Q: What is the target?

A: It is an ABM domain-containing protein from Stappiaceae, possibly one domain of a longer chain. All structures and outcomes here are computed, not measured.

Q: Here is the target sequence: MTEPCLELVVFKVKDADKARLARRAAQDTVSTYDGFLSWTAYEACEDKGLFADVVLWRDLNAAKAAADKVMKDPGFKAIMAEIDGLVTMSHYQADRTVTADAVAA

And the starting minibinder: MKFETAEEVREAARERYAQYKRQGVEDLDWEMGHLADFYVAMNTEDDGLEPDEVTEAVYEAYRELKEEDQ

Backbone model:
């Protein structure tokens, strides 16, 4: 059993409102892909139009297969049209997760 | 995103290559190939570069940097 693979993409968008709608369509499309676990869509708190996609995949091979597939998927076209700059795009393996003790709260 | 010149694409690709090298990415061929596809998909303006010009600029930068690292 391997730990989930993180795909982290940080990017700038032309129009945040259009990008949000296009991103929903992209999430609906990509959520059907083999090995997909989750996609949390973030926006920078203090930099308008800077977005971060935190996507978890079963493993690196699933993430890479998905990356190849998504570039040909019409459901991804609208978000790609809104991207105005790429800050980073890489895959990561989890090392250690520490969470707050909700019982102690 | 609009790349107006092939040099803009090469410069952007060099920056990504440097980041991937610092990370220790094992399969640079895959990463740079995916990057080329990503840049093509981002480049939607009619008066910019054609898709194959974007792709060639990425691979030209990659080929040159790979040879320098030999």
């Amino acid at each position: 059993m391997t730990e989930p693979c993180l795909e982290l993409v940080v990017f700038k968008v032309k129009d945040a409102d259009k990008a949000r709608l296009a991103r929903r369509a992209a999430q609906d499309t990509v959520s059907t892909y083999d090995g997909f676990l989750s996609w949390t869509a973030y926006e920078a708190c203090e930099d308008k139009g800077l977005f971060a996609d935190v996507v978890l995949w079963r493993d690196l091979n699933a993430a890479k297969a998905a990356a190849d597939k998504v570039m040909k998927d019409p459901g991804f076209k609208a978000i790609m049209a809104e991207i105005d700059g790429l800050v980073t795009m890489s895959h990561y393996q989890a090392d250690r997760t520490v969470t707050a003790d909700a019982v102690a709260a | 995103m609009k790349f107006e010149t092939a040099e803009e694409v090469r410069e952007a690709a060099r920056e990504r290559y440097a980041q991937y090298k610092r990370q220790g990415v094992e399969d640079l061929d895959w990463e740079m190939g995916h990057l080329a596809d990503f840049y093509v998909a981002m480049n939607t303006e009619d008066d910019g570069l054609e898709p194959d010009e974007v792709t060639e600029a990425v691979y030209e930068a990659y080929r040159e940097l790979k040879e320098e690292d030999q």

Where do they meet?

A: The target's site includes a strand from Asp84 to Tyr92 and neighboring helices bearing Ala67, Met71 and Met80. The binder's first helix hydrogen-bonds along the strand, while its second packs against the helices and nearby nonpolar residues.

Q: What does the binder mutation Q19M do?

A: Predicted affinity falls sharply. Gln19, in the first helix, hydrogen-bonds to the target's Thr88, whereas methionine only grazes Thr88 and Ser90. The binder's Glu45 also loses its salt bridge to the target's Lys14. A long nonpolar chain may suit this polar patch poorly.

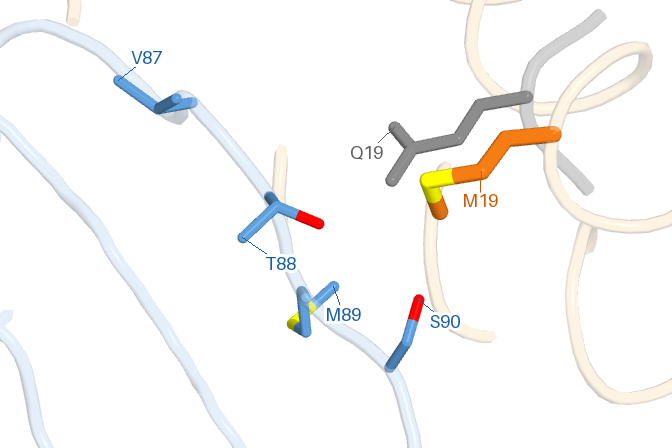
Q19M beside target Thr88 and Ser90, with the old side chain gray, the new one orange and target residues blue. Throughout, dashed lines are the polar contacts of just the one model drawn; some don't hold up in repeat predictions, and the text doesn't count them.

Q: And M1Q, at the N-terminus?

A: It is predicted to be neutral, so the parent sequence stays. Met1 packs against the target's Asp84 and Gly85 and makes a backbone hydrogen bond to Ile83. Glutamine bonds backbone to backbone with Asp84 instead, which perhaps compensates.

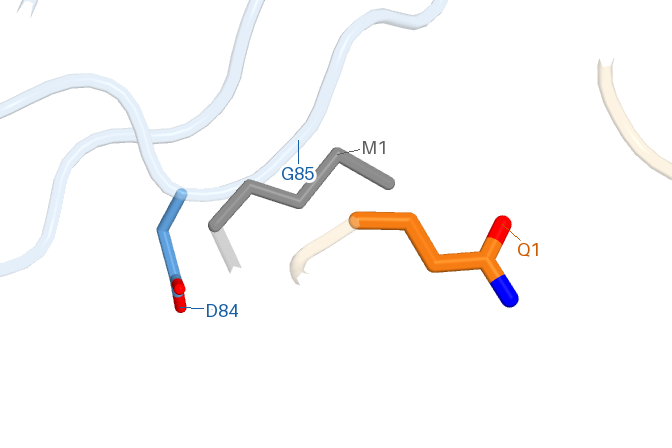
M1Q near target Asp84 and Gly85, with the old binder laid onto the new pose.

Q: What about Y20F/L35M/A41H?

A: Computed binding goes down steeply, and the mutant has no reliable placement. Phenylalanine lacks the hydroxyl that Tyr20 offers the backbone of the target's Met89. In the second helix, histidine adds bulk where Ala41 meets the target's Met80, while Leu35 has little contact to lose. The cause cannot be singled out.

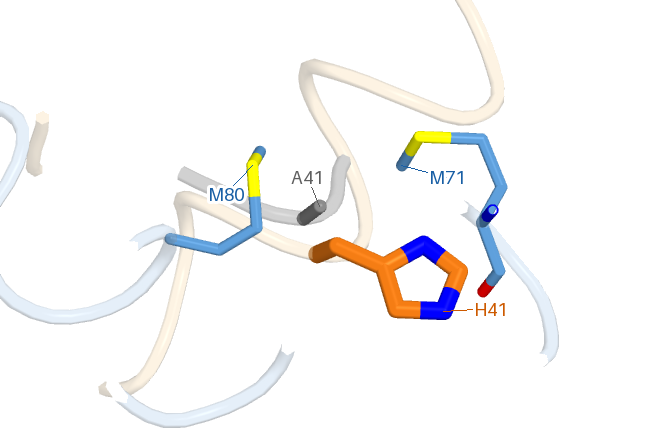
A41H near target Met71 and Met80.

Q: How does Y20L/E56D fare?

A: Predicted affinity falls. Leu20 cannot make tyrosine's bond to Met89, and the binder's Gln19 and Gln23 lose theirs to Thr88 and Ser90. Position 56, in the third helix, has no lasting target contact either way, so Y20L is the likelier cause.

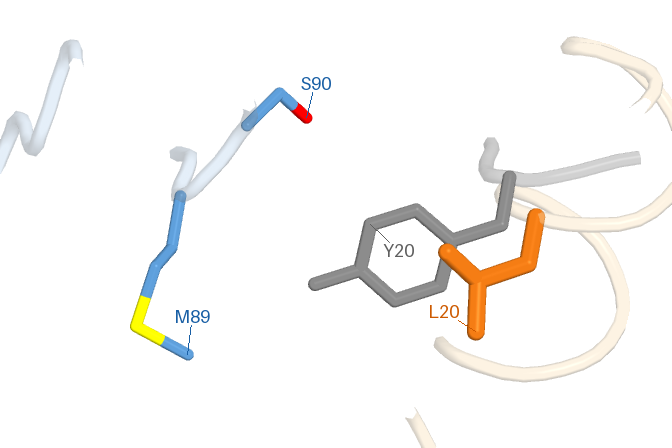
Y20L beside target Met89 and Ser90.

Q: And M1P/Q19I/H34W?

A: The combination is predicted to be strongly deleterious. Pro1 only brushes Asp84, Ile19 gives up the Thr88 bond, and Trp34, in the second helix, keeps histidine's packing on the target's Ala67 and Met89 but not Met71. The binder's Tyr20 loses its bond too, so the damage may be shared.

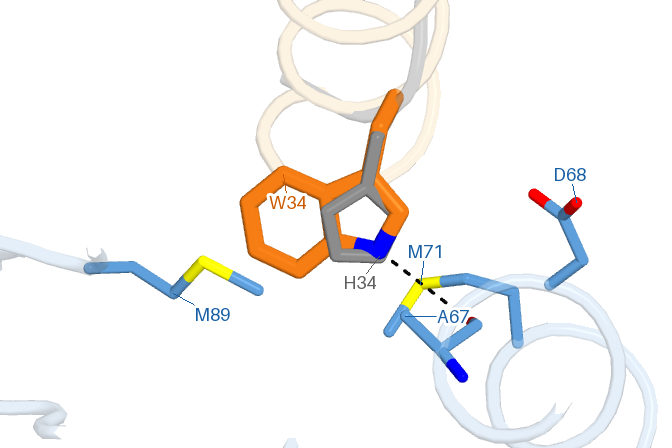
H34W among target Ala67, Asp68, Met71 and Met89.

Q: What happens with Q23M/L35V?

A: Computed binding hardly moves. Met23, in the first helix, rests against the target's Ser90 where glutamine hydrogen-bonds, and Val35 stays marginal, like leucine. That bond appears dispensable, though the parent sequence is retained.

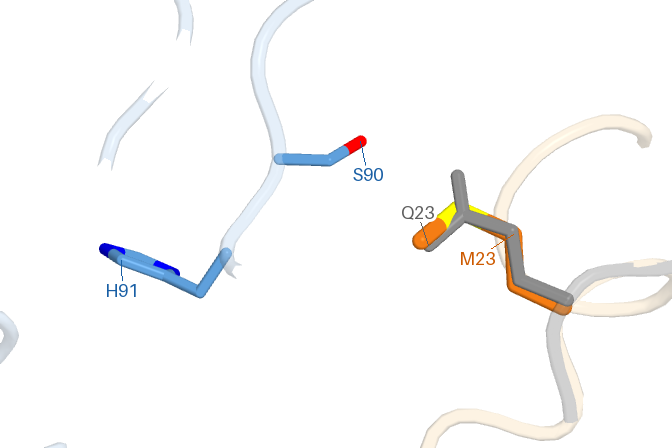
Q23M near target Ser90 and His91.

Q: What about H34D?

A: Predicted affinity falls. His34 lies against the target's Ala67, Met71 and Met89. Aspartate loses that packing and brings a negative charge near the target's Asp68, probably adding repulsion.

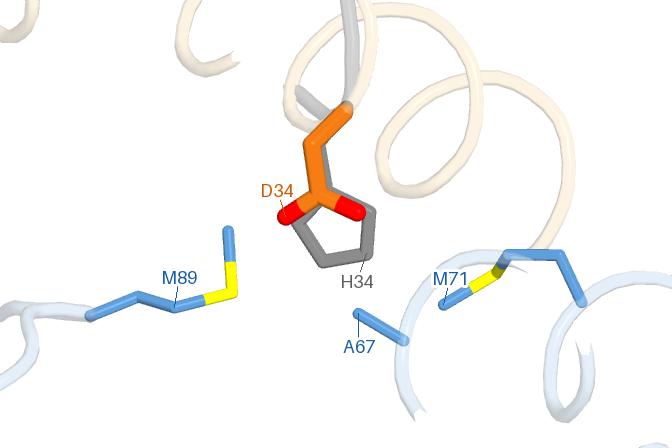
H34D near target Ala67, Met71 and Met89.

Q: And Y20W?

A: Predicted affinity rises, and this mutant becomes the parent sequence. Tryptophan keeps the hydrogen bond to the Met89 backbone and adds one to Ser90, while the binder's Arg16 gains packing on the target's Leu86. A large ring that can donate a hydrogen bond seems to suit this strand.

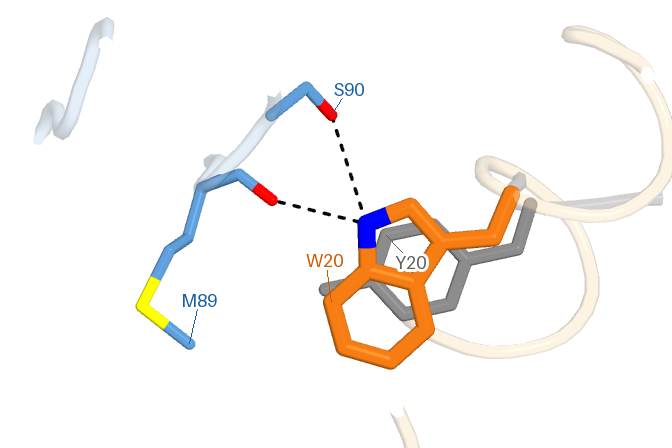
Y20W beside target Met89 and Ser90.

Q: What does W30E/H34F/E45G do?

A: Computed binding goes down sharply, leaving no trustworthy pose. The mutations remove the second helix's Trp30, which covers the target's Lys64, Ala67 and His91, alter the ring at 34, and delete the loop charge that pairs with Lys14. Any of these could matter.

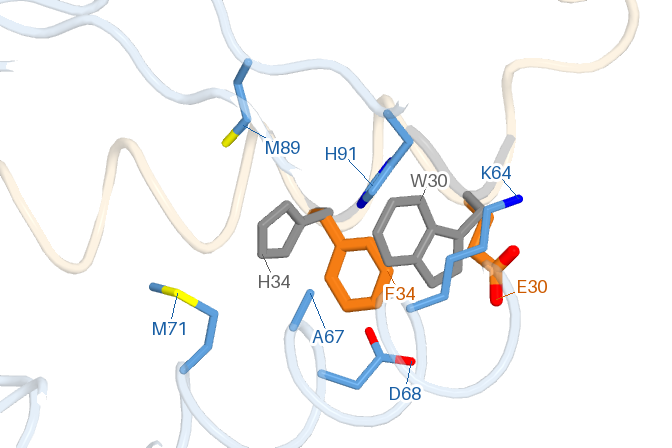
H34F and W30E near target Lys64, Ala67, Met71 and His91, with the mutant laid onto the earlier design's pose.

Q: How about L35Y/F38I?

A: This pair is predicted to be severely deleterious, and the docking is uncertain. Phe38, in the second helix, contacts the target's Met71, Met80, Ile83, Leu86 and Met89. Isoleucine may underfill that hydrophobic patch, or tyrosine may crowd a spot where Leu35 only skims the target.

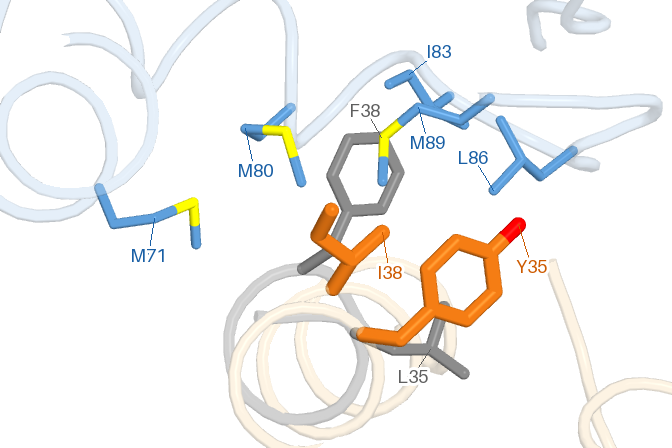
F38I and L35Y near target Met71, Met80, Ile83, Leu86 and Met89.

Q: And Q23W/M42L?

A: Predicted affinity falls a long way. Trp23 trades the Ser90 bond for packing, and Leu42, late in the second helix, contacts Met80 and Ile83 rather than Ile83 and Gly85. The binder's Ala41 and Thr44 lose touch with Met80 and Ala81, hinting at a shift that either mutation could cause.

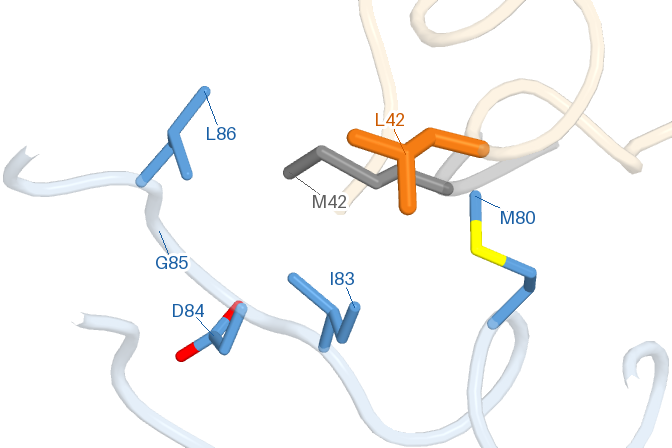
M42L near target Met80, Ile83 and Gly85.

Q: What about Q19S?

A: It is predicted to be neutral and is not carried forward. Serine loses the Thr88 contact, but the binder's Arg16 now packs there and bonds to the Met89 backbone. The lost bond alone may therefore not explain Q19M, though that mutant had a different parent sequence.

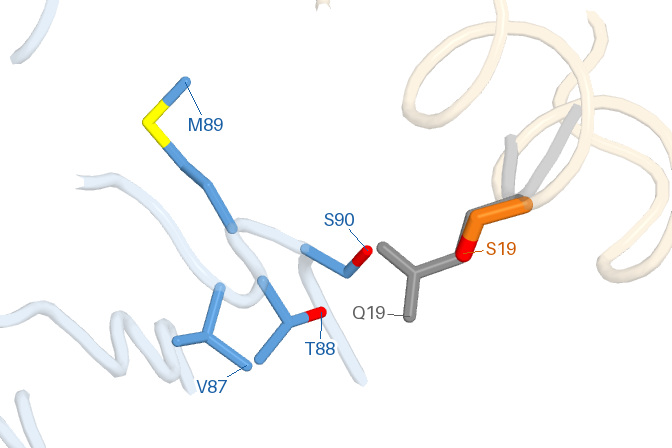
Q19S beside target Val87 through Ser90.

Q: How does A12L/A41G/M42I fare?

A: Computed binding goes up, and all three mutations join the parent sequence. Position 12, in the first helix, has no stable target contact before or after. Gly41 largely withdraws from Met80, while Ile42 packs on Met80 and Ile83, leaving Gly85. Leu42 reaches the same partners in a mutant that fares badly, so contacts alone do not explain the gain.

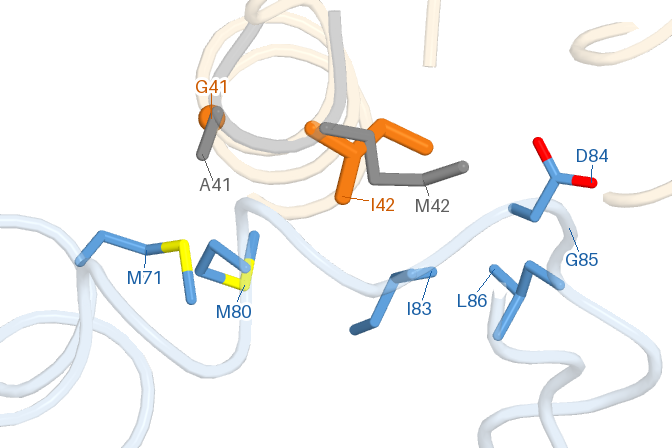
M42I and A41G near target Met80, Ile83 and Gly85.

Q: And R16Q?

A: Predicted affinity holds steady, as does the parent sequence. Arg16, in the first helix, packs on Leu86 and bonds to the Val87 backbone, while glutamine only skims the strand. The binder's Gln19 takes over that bond and its Glu31 pairs with the target's Lys64, possibly offsetting the loss.

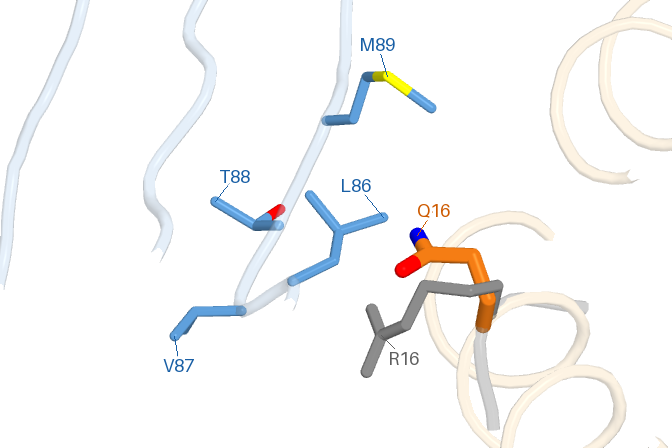
R16Q along target Leu86 through Met89.

Q: What about R16L/D46P?

A: The pair is predicted to be beneficial and enters the parent sequence. Leu16 keeps the Leu86 packing but not the Val87 bond. The Gln19 and Glu31 contacts seen with R16Q return, although the binder's Glu45 nears the like-charged Asp84. Loop position 46 has no lasting target contact with either residue. Nonpolar packing or a stiffer loop could be responsible.

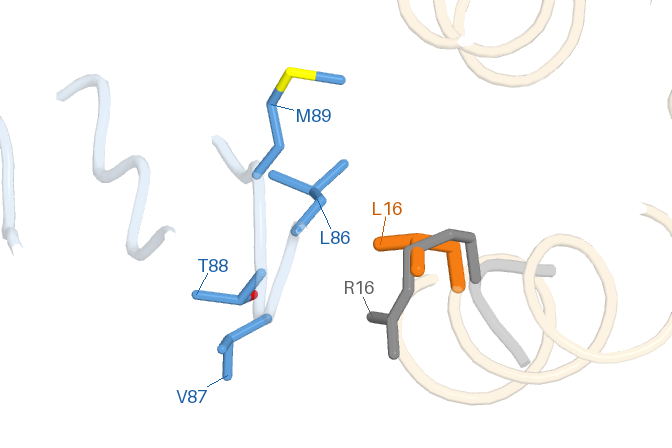
R16L along target Leu86 through Met89.

Q: And L16Q/W20L?

A: Computed binding goes down markedly. Gln16 packs on Leu86 and bonds to Val87, but Leu20 loses tryptophan's bonds to Met89 and Ser90. The binder's Asp27 replaces Glu31 opposite Lys64. Since glutamine at 16 is tolerated earlier, W20L is the stronger suspect.

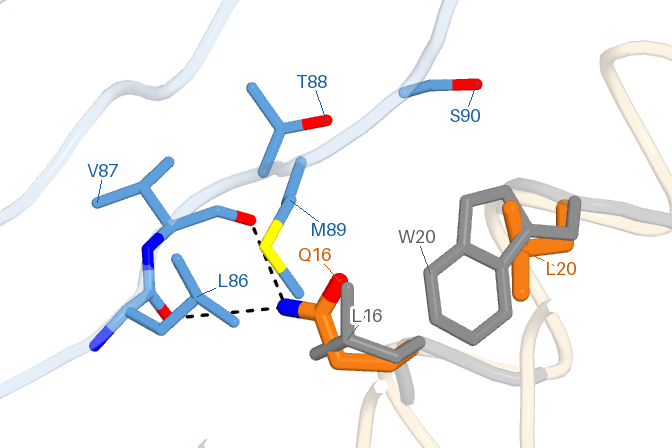
L16Q and W20L along target Leu86 through Ser90.

Q: Which design is best overall?

A: The one carrying A12L/R16L/Y20W/A41G/M42I/D46P, with a confidently modelled interface and predicted binding far above the start.

Its sequence: MKFETAEEVRELARELYAQWKRQGVEDLDWEMGHLADFYVGINTEPDGLEPDEVTEAVYEAYRELKEEDQ

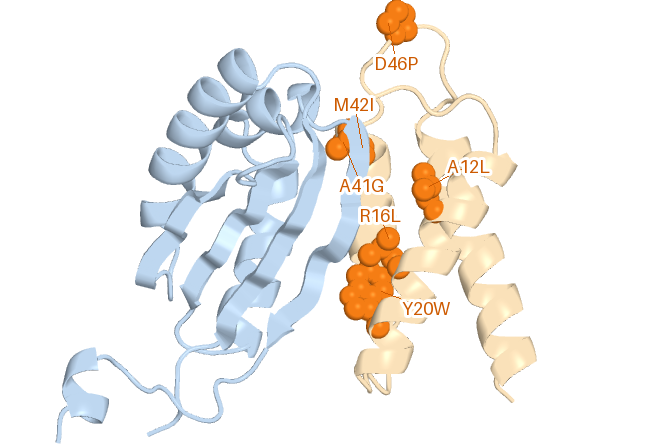
The final complex, with the target pale blue, the binder pale orange and side chains that differ from the start as orange spheres.

Q: What does this target want from a binder?

A: Along the strand, the predictions favor tryptophan at binder position 20, bonding to Met89 and Ser90, the only gain traced to a single mutation. They also favor glutamine or serine at 19 and accept leucine at 16 against Leu86. On the second helix, they favor keeping Trp30, His34 and Phe38 over the target's largely nonpolar surface, with Ile42 beside Gly41, though only 34 is varied alone.

They disfavor methionine at 19, negative charge at 34 near Asp68 and, on the evidence of paired mutations, leucine at 20. Added bulk at 23, 35 or 41 is suspect, but appears only alongside other changes.